# Fitting a nanobody to a helical patch on a sulfurtransferase

A helix that displays small alanine and serine side chains among long, charged ones poses an awkward chemical problem. A binder has to cover a surface with little to grip, while compensating for any water it strips from the neighboring charges. The site studied here, on a putative 3-mercaptopyruvate sulfurtransferase from Actinomycetes, was of this kind.

Target sequence: MLDAAAAAEVARRGILLDARATERFEGRTEPIDAVAGHIPGARNAPLDEFTGADGRLLDKERLHAYFASKGVFDSAEVGAYCGSGITAARMALALRQIGVTPAVYVGSWSEWITDPDRPVATGAE

Starting nanobody (VHH): EVQLVESGGGQVETGGSLRLSCQASGSILREYVVAWFRQRPGKEREFVATIKWEGGRTTYGSSVKGRFTISRDNAKSTVYLQMNSLKPEDTAVYYCYAFRGPSGSWGQGTQVTVSS

Predicted starting complex, target first:
């Protein structure tokens, strides 16, 4: 489990994945939380990019290619967060199928924004 | 729908080099990631390398890192896999896979054989 400080460290030293919808990550819309955007240094890996139309995870080969493209195999430190919990668990299951056990920031975006001194990024990066 | 054709396979001695090509035809690749996979005899298909079409970020499987280089030529809609310092365990059918989100297309594969 990661707290906010540890999540920031993973974003800096490793690979931190944000499982929320791209428009929320980029800061274009935020229907749930008071602040739009993402944890600086995080990479967006929204749920609908690694699940099929039937709601099931993609097969192992496609998950491998997908998360490799997000840089997951470039570092031993991989973290995951979302808005408030469930989607990050789905991402953790997907990563485990390809041999990666991420550390989860359970507080996620909704906790990150409770401290106004924490930085916020917008856009694709 | 993207269609993919691999070429450049063949037989080569241990320590040698080969360059594989993956020619894409059909739709625009701008939002795609292109990957190489390989299937060694009697094994499941395994990840080799990826390149994001936009921006060119690359990643590699641990068994090929430092020996293989993935690259692209946007004008030719082609992705390359330069394979150097080849070993007998690199013998496999190599497949190109292009994807955007959950949707993707496989090529039919090209055989690489590395002899002792």
């Amino acid at each position: 489990m990661l707290d906010a400080a540890a999540a920031a460290e993973v974003a800096r030293r490793g690979i931190l994945l944000d499982a929320r919808a791209t428009e929320r990550f980029e800061g274009r819309t935020e229907p749930i939380d008071a602040v739009a955007g993402h944890i600086p240094g995080a990479r967006n890996a929204p749920l609908d990019e690694f699940t099929g139309a039937d709601g099931r995870l993609l097969d192992k080969e496609r998950l491998h290619a997908y998360f490799a493209s997000k840089g997951v195999f470039d570092s031993a430190e991989v973290g995951a967060y979302c808005g408030s919990g469930i989607t990050a668990a789905r991402m953790a299951l997907a990563l485990r199928q390809i041999g990666v056990t991420p550390a989860v920031y359970v507080g996620s975006w909704s906790e990150w924004i409770t401290d106004p001194d924490r930085p916020v990024a917008t856009g694709a990066e | 729908e993207v269609q993919l054709v691999e070429s450049g396979g063949g037989q080569v001695e241990t320590g040698g080099s080969l360059r594989l090509s993956c020619q894409a035809s059909g739709s625009i690749l701008r939002e795609y990631v292109v990957a190489w996979f390989r299937q060694r005899p009697g094994k499941e298909r395994e990840f080799v390398a990826t390149i994001k079409w936009e921006g060119g970020r690359t990643t590699y499987g641990s068994s090929v890192k430092g020996r293989f280089t993935i690259s692209r030529d946007n004008a030719k809609s082609t992705v390359y896999l330069q394979m150097n310092s080849l070993k007998p365990e690199d013998t496999a059918v190599y497949y190109c896979y292009a994807f955007r989100g959950p949707s993707g297309s496989w090529g039919q594969g090209t055989q690489v054989t590395v002899s002792s």

All structures and binding effects described here were inferred by computation, and none was observed experimentally. Residues are numbered sequentially along each chain, without an antibody numbering scheme. Each design was compared with its parent, the best design up to that point. Replacements were always in the nanobody, and target residues are labelled as such.

## Design 1: F99K and G101K

In the CDR3 loop, F99 rested against target A65 and Y66, while G101 grazed target E49. With lysine at both positions, the design scored far below the parent and was dropped. It could not be placed reliably on the target. Trading an aromatic ring for a flexible, charged chain may have cost packing, although either lysine could have been responsible.

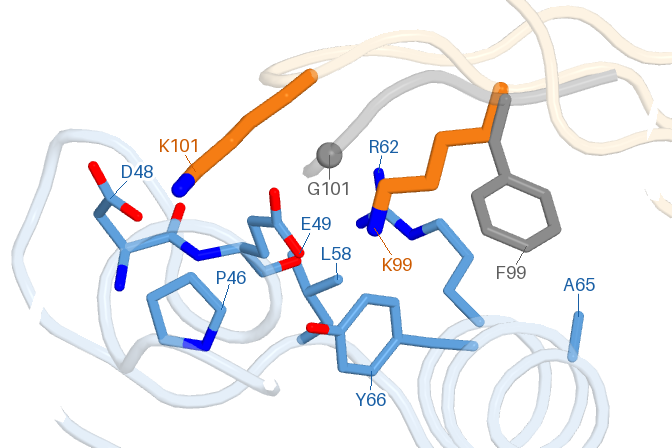
F99K and G101K laid onto the parent's pose near target E49, A65 and Y66, with old side chains gray, new ones orange and target residues blue. Only one of the repeated predictions is pictured each time, with dashes for its possible hydrogen bonds; some don't hold up in repeat predictions, and the text doesn't count them.

## Design 2: R57Y and P102T

R57, in CDR2, sat near another positive charge, target R43, and P102, in CDR3, lay against target E49 and L58. The replacements were predicted to weaken binding greatly, so the parent stayed. No dependable binding arrangement emerged. Any relief of charge repulsion was apparently outweighed.

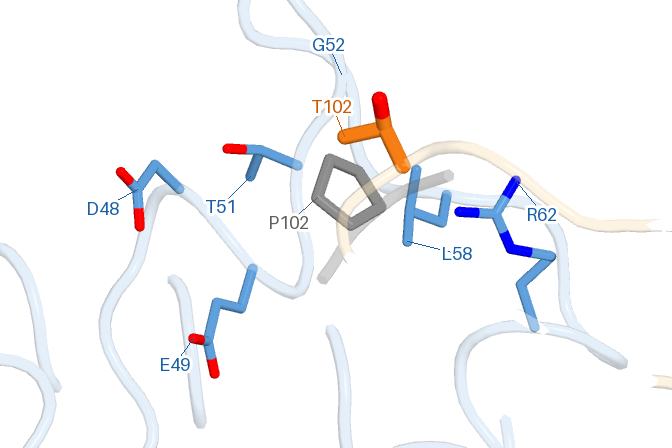
P102T beside target E49, T51 and L58.

## Design 3: R57A and P102L

Here alanine replaced the arginine near target R43, and leucine replaced the proline on target E49 and L58. This design scored far below the parent and was discarded. A57 made no lasting contact, whereas L102 reached target T51, G52 and L58 but no longer packed against target E49. Leucine's bulk may have shifted the loop, though losing the arginine could also have mattered.

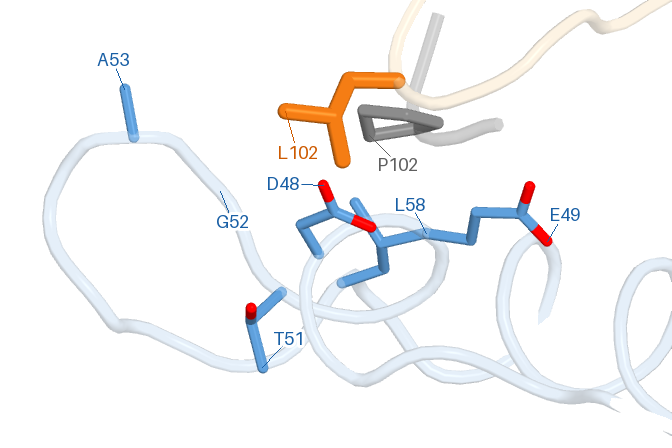
P102L among target E49, T51, G52 and L58.

## Design 4: A35P and Y97F

A35, in CDR1, only brushed target A65, while Y97, in CDR3, covered target R62 and A65. The design was predicted to bind much more weakly and was not kept. P35 packed against target A65 and T50 gained target A68, but F97 retained only target R62, and P102 lost target E49. The missing tyrosine hydroxyl or backbone strain from proline could explain the result.

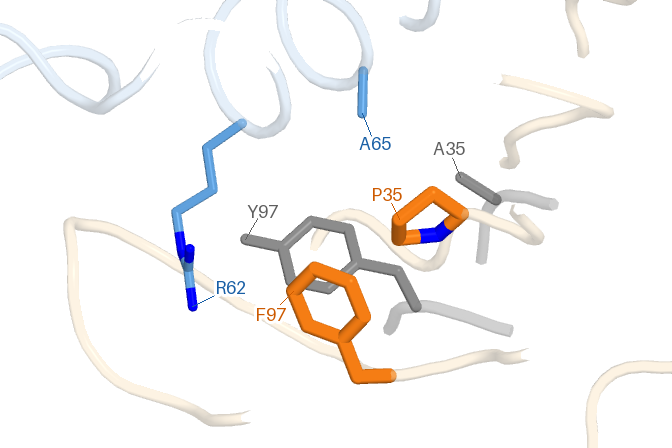
Y97F and A35P with target R62 and A65.

## Design 5: K52I and E54D

In CDR2, K52 held its positive charge close to target K70, and E54 had no steady partner. The design scored above the parent and took its place. I52 settled against target S69, while D54 remained out of contact. Exchanging repulsion for uncharged packing was the likeliest explanation, although the replacements were not tested separately.

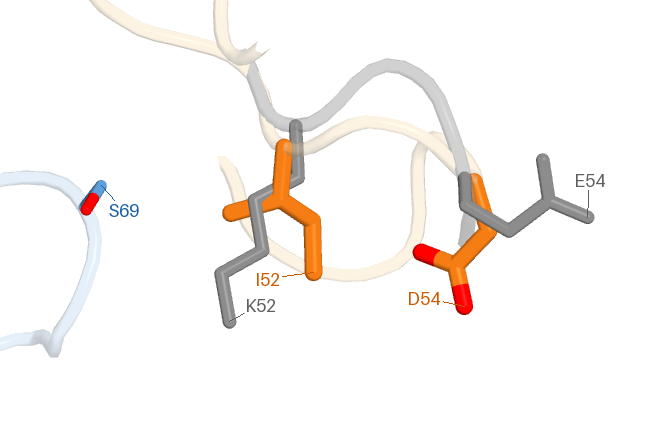
K52I and E54D with target S69.

## Design 6: T58I and P102A

T58, in CDR2, made no persistent contact, while P102 still lay on target E49 and L58. These replacements were predicted to strengthen binding, and both were carried forward. I58 found no partner, but A102 kept proline's packing and added a backbone-to-backbone hydrogen bond with target E49. Unlike proline, alanine has an amide hydrogen and a freer backbone, either of which may have allowed that bond. A contribution from I58 remained possible.

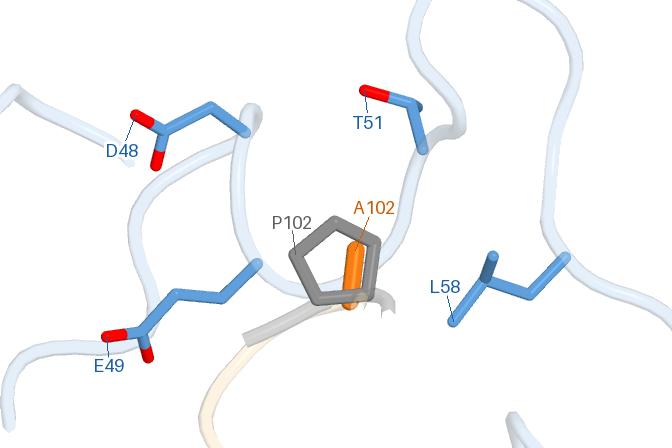
P102A next to target E49 and L58.

## Design 7: I28P and E31L

Neither I28 nor E31, both in CDR1, touched the target consistently. The design scored about level with the parent, which was retained. The new residues were also out of contact, suggesting that this stretch contributed little to the interface.

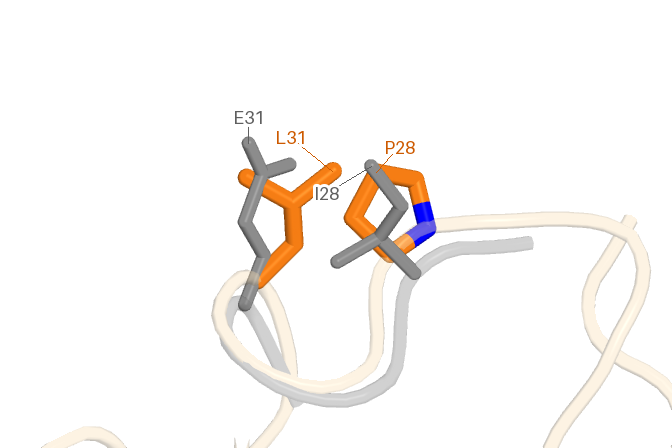
I28P and E31L, with no target residue near enough to draw.

## Design 8: T50Y and Y97G

T50, in CDR2, touched target A65. Y97 packed against target R62 and A65, and in this parent also hydrogen-bonded to that arginine. Predicted binding was far worse, and the design was set aside. No convincing complex formed in the model. Glycine probably left a gap, while tyrosine at position 50 may have crowded the helix.

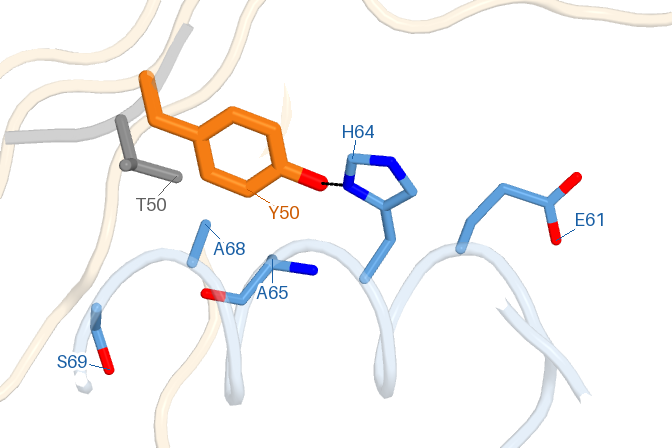
T50Y facing target H64, A65 and A68.

## Design 9: R30S, V33S, W53P and G56S

V33, in CDR1, leaned on target S69, whereas R30 in that loop and W53 and G56 in CDR2 had no stable contacts. The design was predicted to bind more tightly and became the parent, with all four replacements.

S33 only skimmed target S69, and the other new residues stayed out of contact. Elsewhere, F99 gained packing against target S69, the G104 backbone hydrogen-bonded to target R62, and T50 moved from target A65 to A68. Framework R45 lost its salt bridge to target E61. The loops may have settled differently, but the contacts did not reveal which replacement helped.

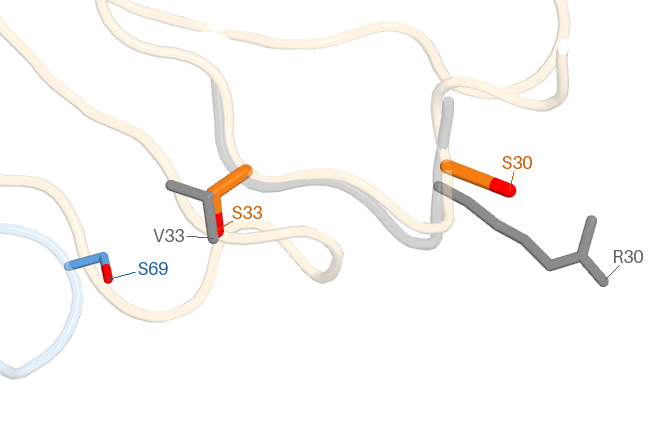
V33S and R30S with target S69.

## Design 10: Y97Q and G101H

Y97 lay across target R62 and A65, and G101 lightly touched target E49 and Y66. The design scored far below the parent and went no further. Its position on the target was uncertain. Glutamine lacks tyrosine's broad ring, and histidine may not have fitted where glycine had been.

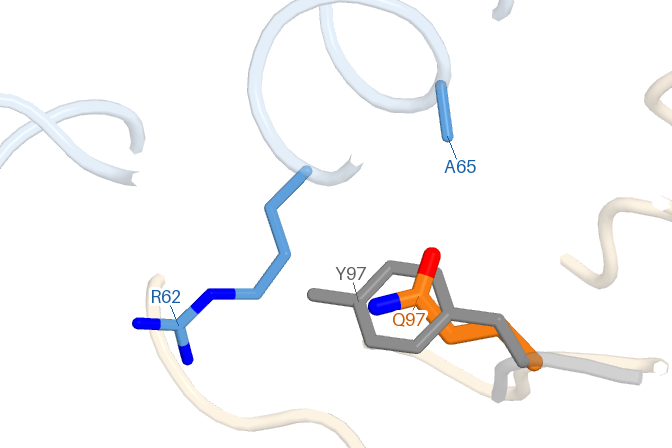
Y97Q beside target R62 and A65.

## Design 11: R57D, F99T, G101Y and A102N

Although still near target R43, R57 now packed against target K70 and hydrogen-bonded to the backbone of target S69. F99 covered target A65, Y66 and S69, G101 grazed target E49 and Y66, and A102 held target E49 and L58. The replacements were predicted to weaken binding sharply and were discarded. No reliable pose remained. Aspartate might have attracted target R43, but too many existing contacts were probably disturbed at once.

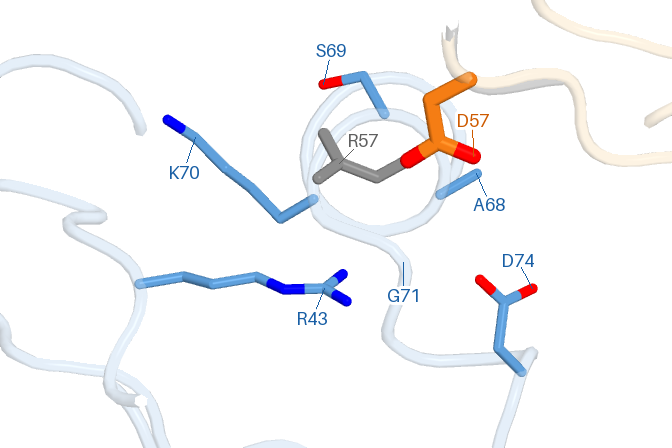
R57D laid onto the parent's pose near target R43, S69 and K70.

## Design 12: R57Q and Y97Q

Glutamine replaced both R57, which contacted target S69 and K70, and Y97, which contacted target R62 and A65. The design was predicted to bind far worse, leaving the parent in place. Its contacts could not be assigned with confidence. Y97Q was shared with design 10, which cast suspicion on the lost ring without clearing R57Q.

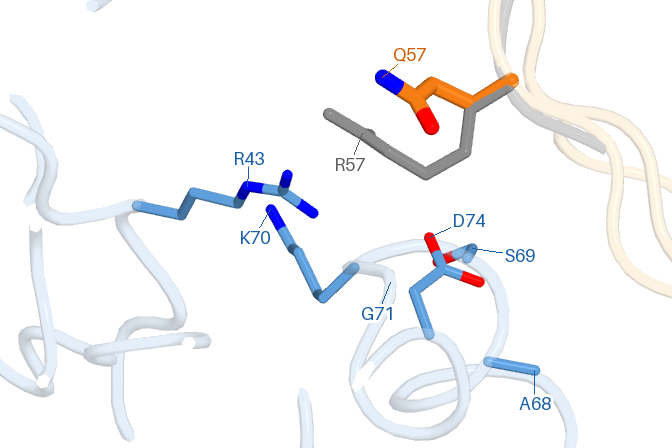
R57Q laid onto the parent's pose beside target R43, S69 and K70.

## Design 13: T50K and F99E

T50 rested on target A68, and F99 on target A65, Y66 and S69. With both positions charged, the design scored far below the parent and was dropped. Modelling gave no trustworthy placement. Burying charges against these uncharged residues would probably have cost hydration with little in return.

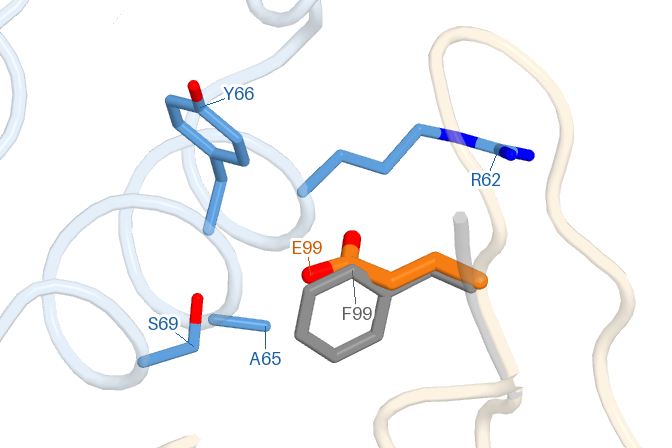
F99E laid onto the parent's pose near target A65, Y66 and S69.

## Design 14: V34A, I52R, S56G and A102P

V34, in CDR1, and S56 had no steady contacts. I52 touched target S69, and A102 packed against target E49 and L58, with its backbone bond to the former. The design was predicted to bind more weakly and was not adopted.

A34 and G56 stayed out of contact. R52 hydrogen-bonded to the backbone of target S69 but put positive charge back near target K70, while P102 kept the packing and lost the bond. Added packing by F47 on target A65 and by R57 on target S69 and G71 did not compensate. This fitted the explanations for designs 5 and 6, without isolating either effect.

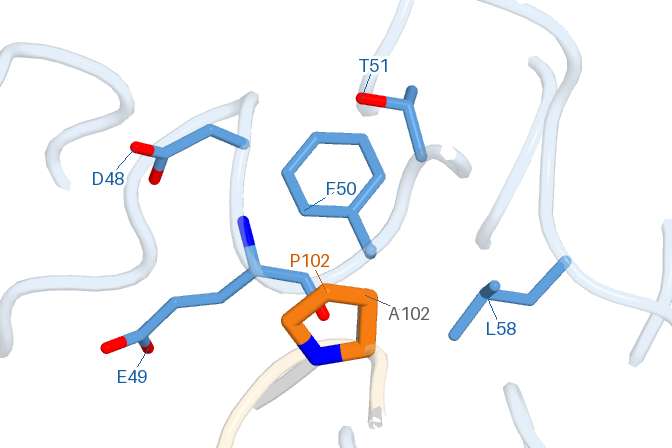
A102P alongside target E49 and L58.

## Design 15: S33P and Y97D

S33 made glancing contact with target S69, and Y97 sat on target R62 and A65. Predicted binding was much weaker, so the parent stood. No well-defined complex was found. Aspartate, despite a charge opposite to target R62, presumably could not replace the ring's packing, and proline may also have distorted CDR1.

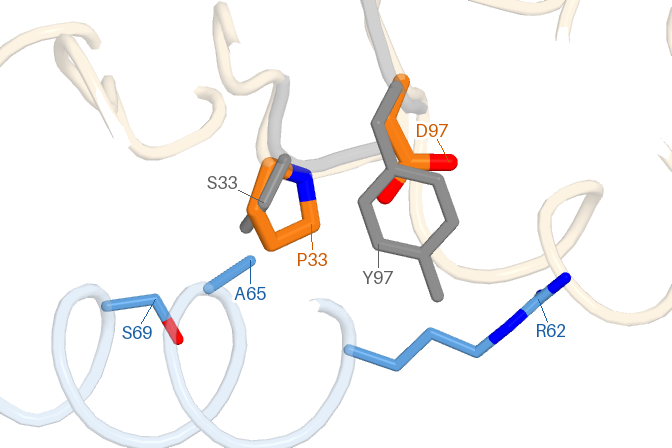
Y97D and S33P laid onto the parent's pose with target R62, A65 and S69.

## Design 16: S33G, F99W, G101H and G104S

S33 brushed target S69, F99 covered target A65, Y66 and S69, G101 skimmed target E49 and Y66, and the G104 backbone bonded to target R62. The design scored far below the parent and was set aside. It had no reliable placement. Tryptophan may have been too large, or CDR3 may have needed its glycines to hold its shape.

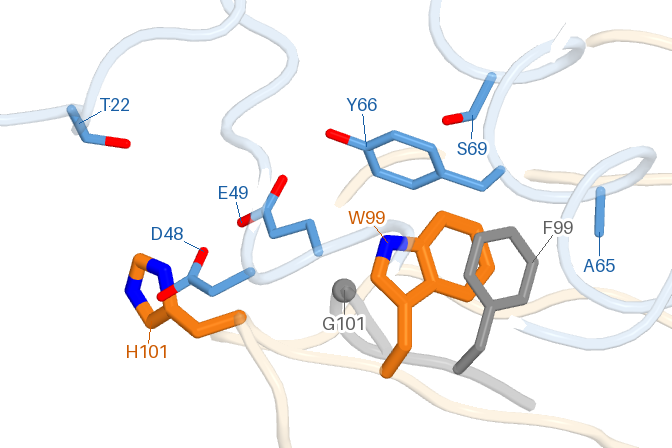
F99W and G101H near target E49, A65, Y66 and S69.

## The final design

Design 9 was the best overall and scored far above the starting nanobody. It carried R30S, V33S, K52I, W53P, E54D, G56S, T58I and P102A.

Final sequence: EVQLVESGGGQVETGGSLRLSCQASGSILSEYSVAWFRQRPGKEREFVATIIPDGSRITYGSSVKGRFTISRDNAKSTVYLQMNSLKPEDTAVYYCYAFRGASGSWGQGTQVTVSS

Its interface was confidently predicted and drew heavily on the framework. F37 packed against target E61 and A65, F47 against target H64 and A68, and both R45 and W106 against target E61. E44 formed a salt bridge with target K60.

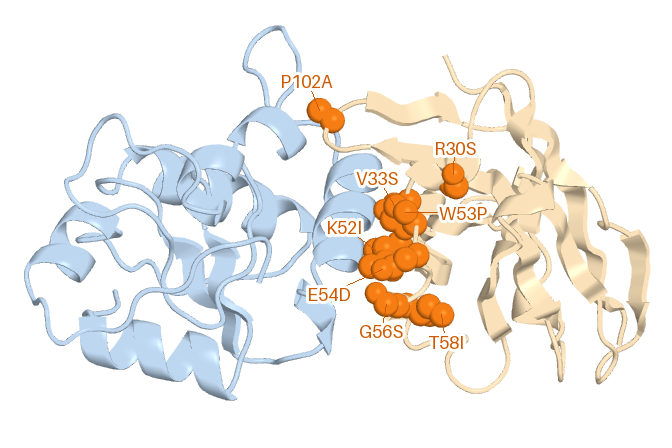
The final complex, with the target pale blue, the nanobody pale orange and side chains that differ from the start as orange spheres.

## What this target wants from a binder

The predictions favored aromatic cover over the target helix, with tyrosine at 97 and phenylalanine at 99 alongside the untested framework contacts. In CDR2, they favored an uncharged isoleucine at 52, with T50 and T59 against target A68 and T59 also bonding to its backbone. R57 appeared worth keeping despite nearby target R43, perhaps for its contacts with target S69 and K70. In CDR3, they favored small residues: glycine at 101, alanine at 102 with its backbone bond to target E49, and glycine at 104 with its bond to target R62.

The predictions disfavored designs with positive charge at 52, charge at 50, 97 or 99, or bulkier residues at 101 and 102. Even designs with a different aromatic ring at 97 or 99 scored far lower. Because every design combined replacements, each of these single-position preferences remained an inference.